User: The target is HNS binding protein, from unclassified Studiervirinae: MSHPKHMTHKFNVSFDLKTVVPLEGAEAALQKIVAHHKENVENKVPVTKQTVFAGLVAEAYETKGIEAAVVELMRFNLREMLKDELSSLFHNTEIKTMSPVTIKVVRD

The starting binder is a nanobody, numbered sequentially along its chain: EVQLVESGGGLVQPGGSLRLSCAASGGNANLKSAGWFRQAPGKEREFVAAINLYLFNIAYADSVKGRFTISADNSKNTAYLQMNSLKPEDTAVYYCAKLSLFKPPDWGQGTLVTVSS

Advisor: All structures and outcomes here come from computational predictions of the binding interface, not from measurements.

User: Claim: the mutant with binder swaps N28->I and Y54->N binds about as well as the starting design, our baseline. True or false?

Advisor: False; it is predicted to bind far worse. In CDR1, N28 only grazes the target's S88. In CDR2, Y54 lies against the target's E80 and M81, hydrogen-bonds to D84, and makes a backbone hydrogen bond to N77. The mutant has no reliable pose. Losing the ring is a plausible cause, but the two swaps cannot be separated.

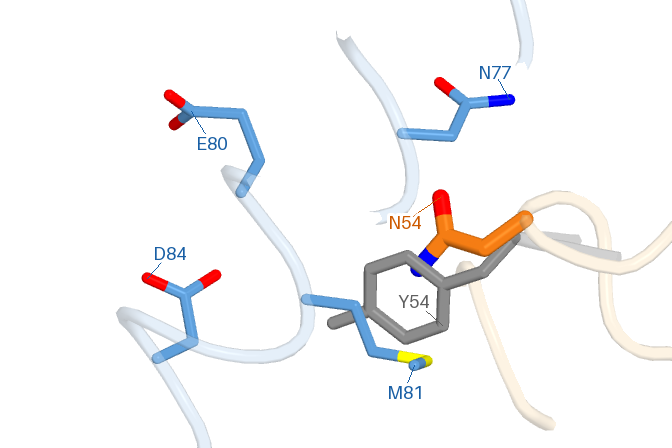
Y54->N near the target's N77, E80, M81 and D84, with the old side chain gray, the new one orange and target residues blue. Dashes in these pictures mark polar contacts in a single prediction; the text follows the consensus of the predictions, so the two can differ.

User: Does the L55->I mutant bind more tightly than the baseline?

Advisor: No, it is predicted to bind far less tightly. L55, in CDR2, rests on the target's M81, and with isoleucine the model cannot place the binder with confidence. Both are hydrophobic, but isoleucine branches next to the backbone, so shape may matter here.

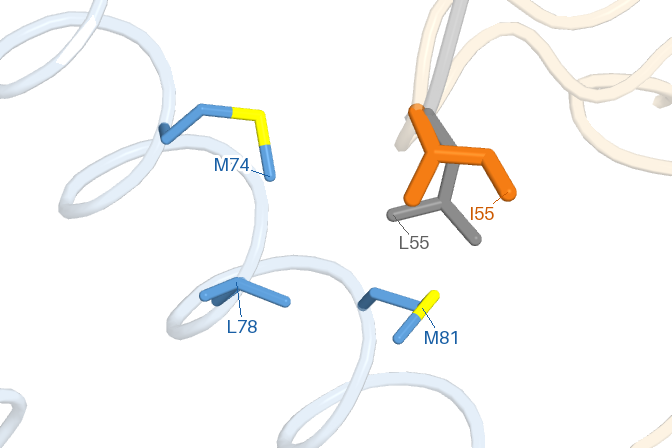
L55->I laid onto the baseline's pose, beside the target's M74, L78 and M81.

User: Estimate whether S100->D improves, impairs or maintains binding.

Advisor: It likely impairs binding. S100, in CDR3, sits just within reach of the target's E85, and the mutant has no dependable pose. Aspartate would put a negative charge near that glutamate, so repulsion is a reasonable guess.

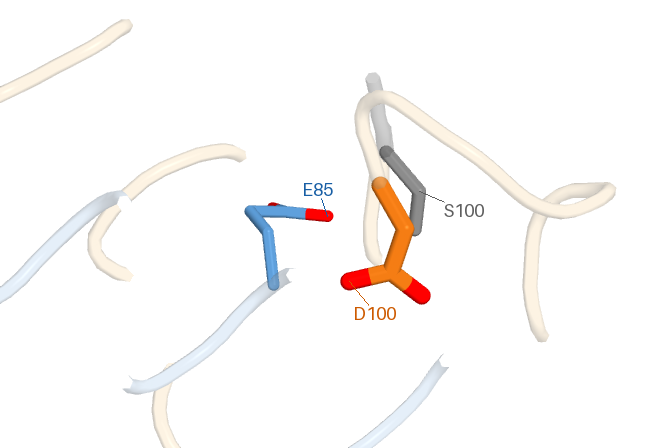
S100->D beside the target's E85.

User: True or false: N57->A makes the nanobody a weaker binder.

Advisor: False; its predicted binding barely shifts. N57, in CDR2, only brushes the target's P22, and alanine makes no lasting contact. The amide seems to contribute little. With nothing gained, the baseline keeps N57.

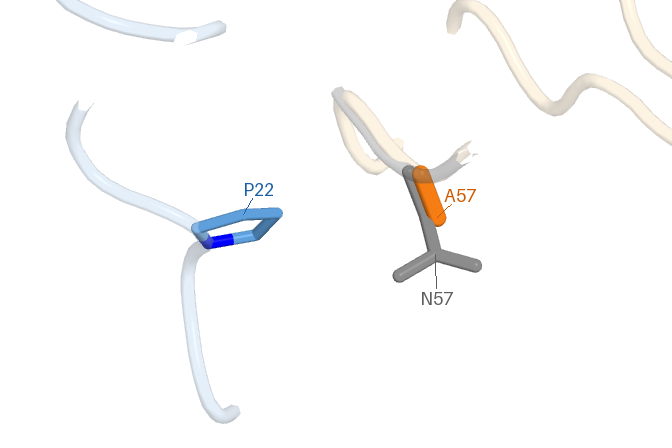
N57->A near the target's P22.

User: Weaker or stronger: the binder with L55->G?

Advisor: Weaker, by prediction. Glycine removes the side chain that meets the target's M81, and the pose becomes uncertain. Lost hydrophobic contact and a looser loop could both contribute.

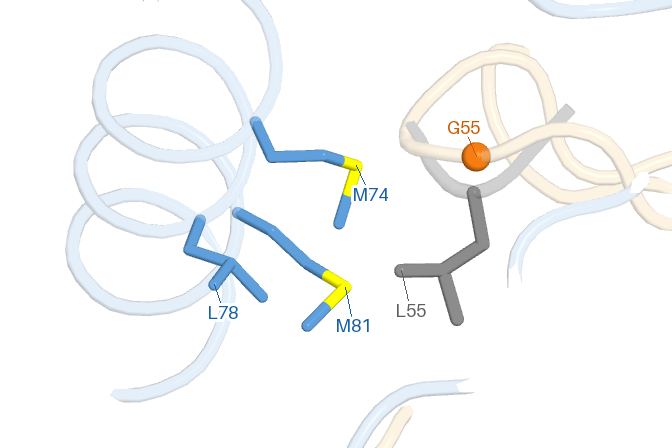
L55->G laid onto the baseline's pose, with the target's M74, L78 and M81.

User: Claim: the L53->G mutant and the baseline bind about equally. True or false?

Advisor: False; the mutant is expected to bind worse. L53, in CDR2, hardly reaches the target's N77, yet with glycine no convincing pose emerges. So faint a contact does not explain the loss. Glycine may make the loop that carries binder residues 54 to 56 too flexible.

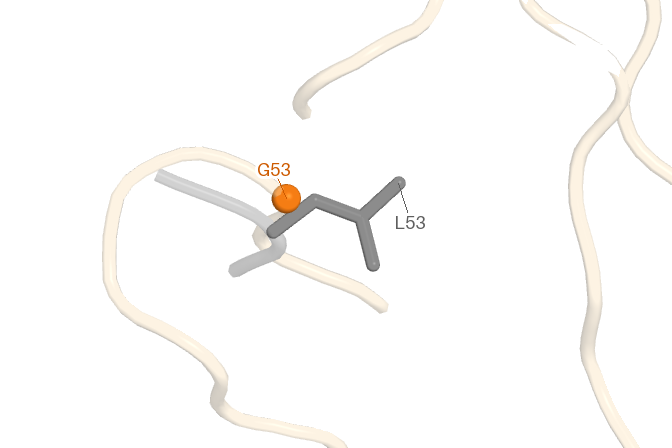
L53->G, with no target residue close enough to be drawn.

User: Does the N28->E mutant bind more tightly than the baseline?

Advisor: No, about as tightly in the prediction. Where N28 skims the target's S88, the longer glutamate leans on it and forms a hydrogen bond. That bond brings no clear gain, perhaps because water competes for such polar groups. The baseline keeps N28.

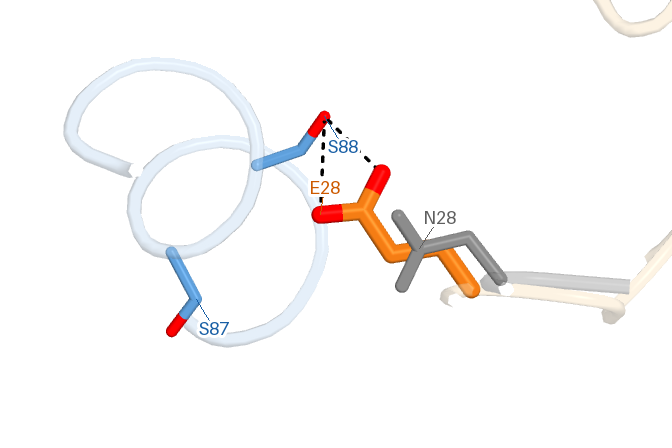
N28->E beside the target's S87 and S88.

User: Does L55->H improve, impair or maintain binding?

Advisor: It likely impairs binding, and by a lot. The baseline's leucine touches the target's M81, while the histidine mutant finds no trustworthy pose. The nearby target residues M74, L78 and M81 are hydrophobic, and probably offer little to a ring with polar nitrogens.

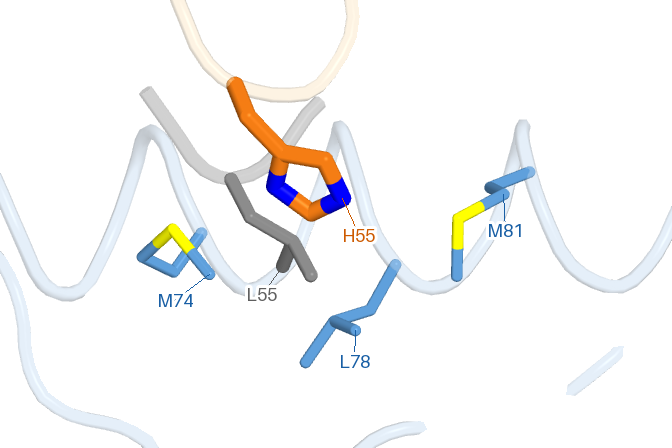
L55->H among the target's M74, L78 and M81.

User: True or false: L53->E weakens binding.

Advisor: False; predicted binding hardly moves. Glutamate, like leucine, only skims the target's N77. Elsewhere, the binder's L101 picks up contact with the target's M81 while L55 loses it. Since glycine fares worse, position 53 may need a side chain without needing a hydrophobic one. The baseline is unchanged.

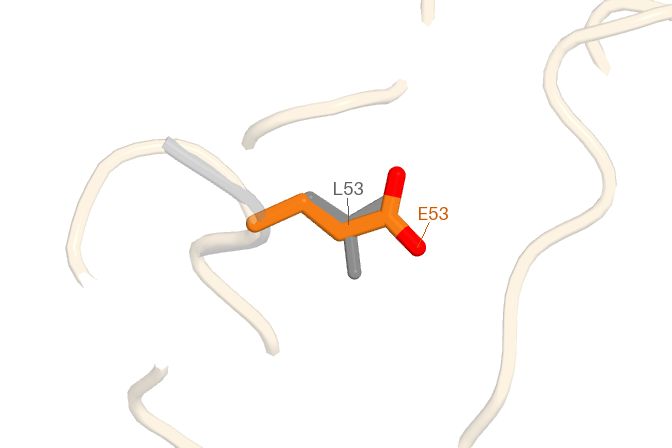
L53->E, with no target residue near enough to show.

User: Weaker or stronger: the binder with L55->F?

Advisor: Stronger, the prediction says, and this mutant becomes the baseline. Leucine rests on the target's M81 alone, whereas phenylalanine also reaches V21, M74 and L78. The binder's Y54 now also leans on the target's N77, L101 meets M81, and N30 hydrogen-bonds to D84. A large, flat, nonpolar ring seems to fill this patch in a way that branched isoleucine, tiny glycine and polar histidine cannot.

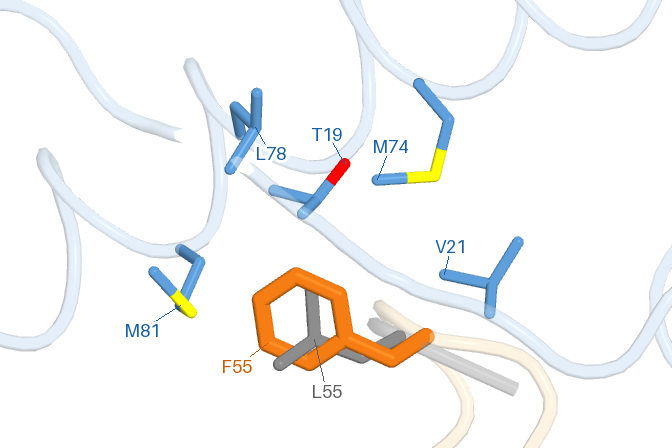
L55->F with the target's T19, V21, M74, L78 and M81.

User: Claim: the mutant with K32->G and Y54->T binds about as well as this new baseline. True or false?

Advisor: False; it is predicted to bind far worse. K32, in CDR1, grazes the target's E80, and glycine keeps no stable contact. Threonine at 54 touches the target's N77 and L78, but gives up tyrosine's hydrogen bonds and its hold on E80 and M81.

The binder also shifts. Its N30 trades the bond to D84 for contact with E80, L101 leaves M81, and L53 takes up a backbone bond to N77. Its R19 ends up near the target's K32, both positively charged. A small residue at 54 again accompanies a large loss, though again a second swap may share the blame.

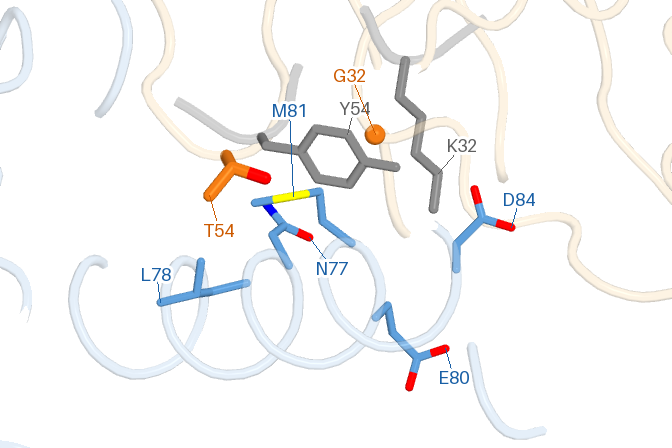
Y54->T, in the mutant also carrying K32->G, with the target's N77, L78, E80, M81 and D84.

User: Does the mutant with L53->E and Y54->W bind more tightly than the baseline?

Advisor: Yes, it is predicted to bind more tightly, and both swaps enter the baseline. E53 barely reaches the target's N77, just like the leucine. W54 keeps the backbone bond to N77 and lies across N77, E80 and M81, but lacks tyrosine's bond to D84. L53->E alone is about neutral on the earlier baseline, which points to tryptophan, although it is never tried alone. Its broader ring may cover this stretch of helix well enough to outweigh the lost bond.

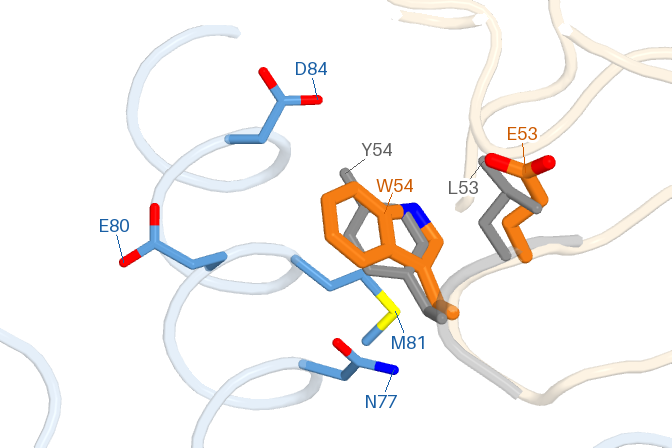
Y54->W, in the mutant also carrying L53->E, with the target's N77, E80, M81 and D84.

User: Estimate whether L101->Y improves, impairs or maintains binding.

Advisor: It likely improves binding, and the swap is carried forward. In CDR3, tyrosine keeps leucine's contacts with the target's M81 and E85, including the backbone bond to E85. The change shows next door, where the binder's F102 leaves the target's L89, meets L82 and gains its own backbone bond to E85. The larger ring may seat the loop better against the helix.

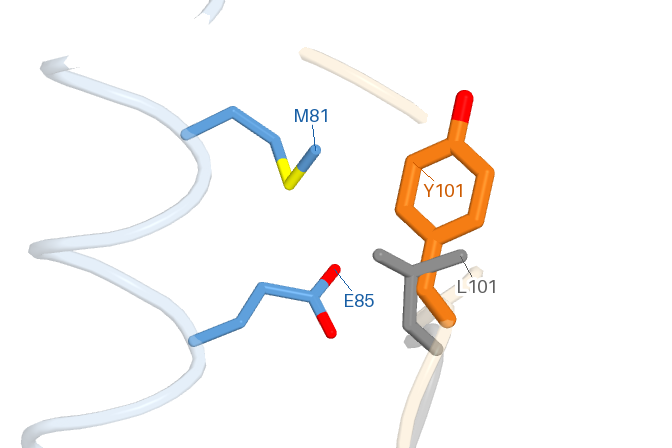
L101->Y against the target's M81 and E85.

User: True or false: F102->Y makes the nanobody a weaker binder.

Advisor: True, it is predicted to become weaker. F102 nestles against the target's L82, E85 and L86. Tyrosine stays on E85 but moves toward S88 and L89, hydrogen-bonding to S88. Binder residues 101 and 102 both lose their backbone bonds to E85. New contacts, from the binder's F55 to the target's T19 and a hydrogen bond from S100 to E85, do not compensate. The hydroxyl probably fits poorly among the leucines and draws the ring away.

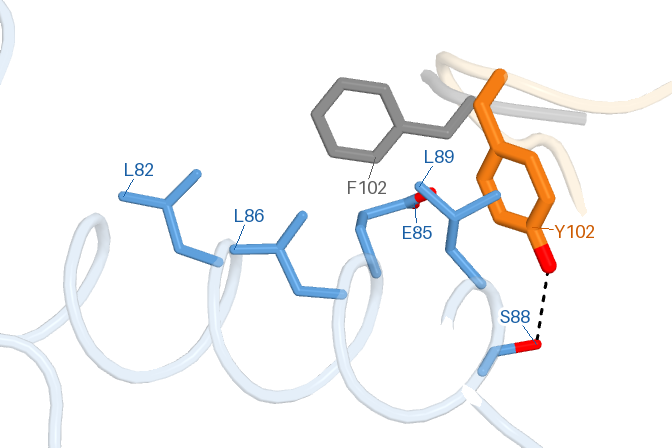
F102->Y with the target's L82, E85, L86, S88 and L89.

User: Weaker or stronger: the binder with K103->R?

Advisor: Neither, according to the prediction. In this baseline, K103 in CDR3 only brushes the target's S88, and arginine brushes S88 and L89. Both are long and positive, and neither engages the target much. K103 stays.

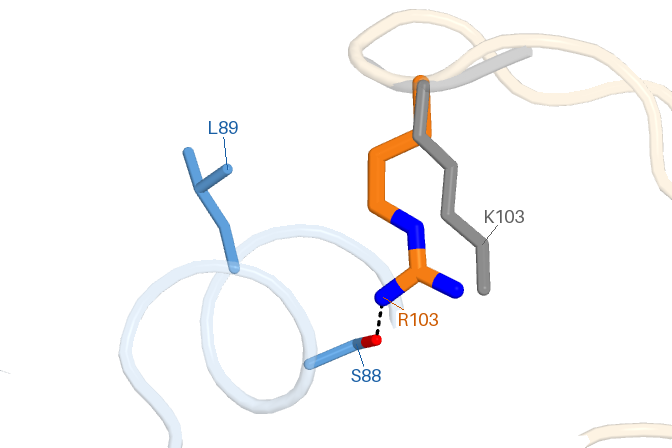
K103->R near the target's S88 and L89.

User: Claim: the F102->L mutant and the baseline bind about equally. True or false?

Advisor: True, about equally in the model. Leucine keeps the backbone bond to the target's E85 and the contacts with E85 and L86, while exchanging L82 for L89. The binder's K98 also gains a salt bridge to the target's D84. Together with the tyrosine result, this suggests position 102 needs a nonpolar side chain more than an aromatic one. The baseline keeps F102.

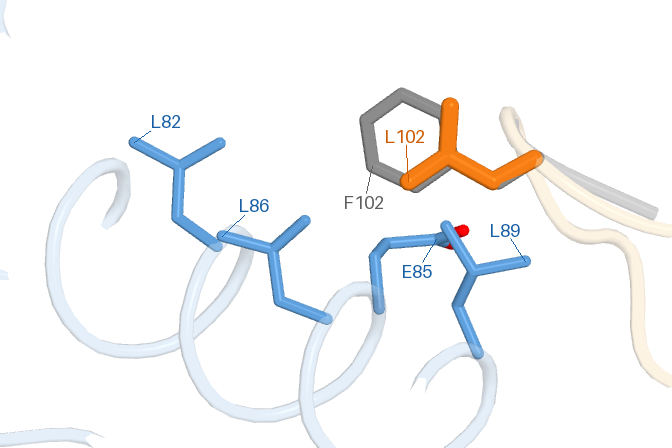
F102->L with the target's L82, E85, L86 and L89.

User: Which design comes out best overall?

Advisor: The one carrying L53->E, Y54->W, L55->F and L101->Y. It is predicted to bind far better than the starting design, and its modelled interface is moderately confident.

Its sequence is: EVQLVESGGGLVQPGGSLRLSCAASGGNANLKSAGWFRQAPGKEREFVAAINEWFFNIAYADSVKGRFTISADNSKNTAYLQMNSLKPEDTAVYYCAKLSYFKPPDWGQGTLVTVSS

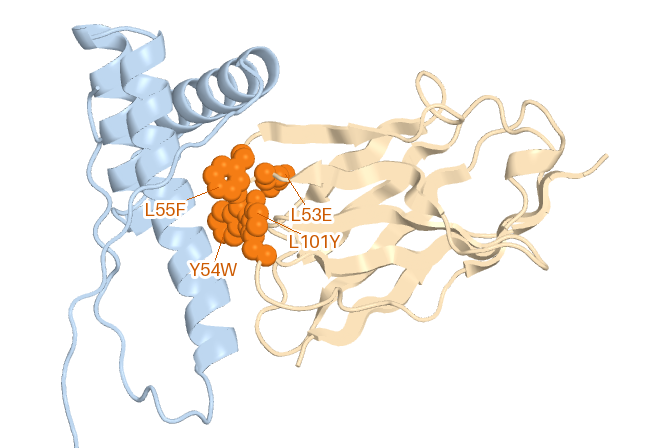
The whole final complex, with the target pale blue, the binder pale orange and the side chains that differ from the start as orange spheres.

User: What does this target want from a binder?

Advisor: The predictions favor large, mostly aromatic side chains from CDR2 and CDR3, laid along the target's helical surface from L73 to L86.

In CDR2, they favor a broad ring at 54, with tryptophan covering the target's N77, E80 and M81. At 55, phenylalanine fits the hydrophobic patch of V21, M74, L78 and M81. F56, never swapped, covers the target's V21, G25, A26, A29, L73 and M74.

In CDR3, they favor tyrosine at 101 over the target's M81 and E85, and nonpolar phenylalanine or leucine at 102 against L86. Backbone hydrogen bonds run from binder position 54 to the target's N77, and from 101 and 102 to E85.

Around this core, the binder's N28 and N30 hydrogen-bond to the target's D84, and N57 rests on P22. Glutamate at 28 or 53, alanine at 57 and arginine at 103 each make little predicted difference alone.

The predictions argue against isoleucine, glycine or histidine at 55, glycine at 53, aspartate at 100 and tyrosine at 102. Small polar residues at 54 also look unfavorable, though they are only seen alongside other swaps.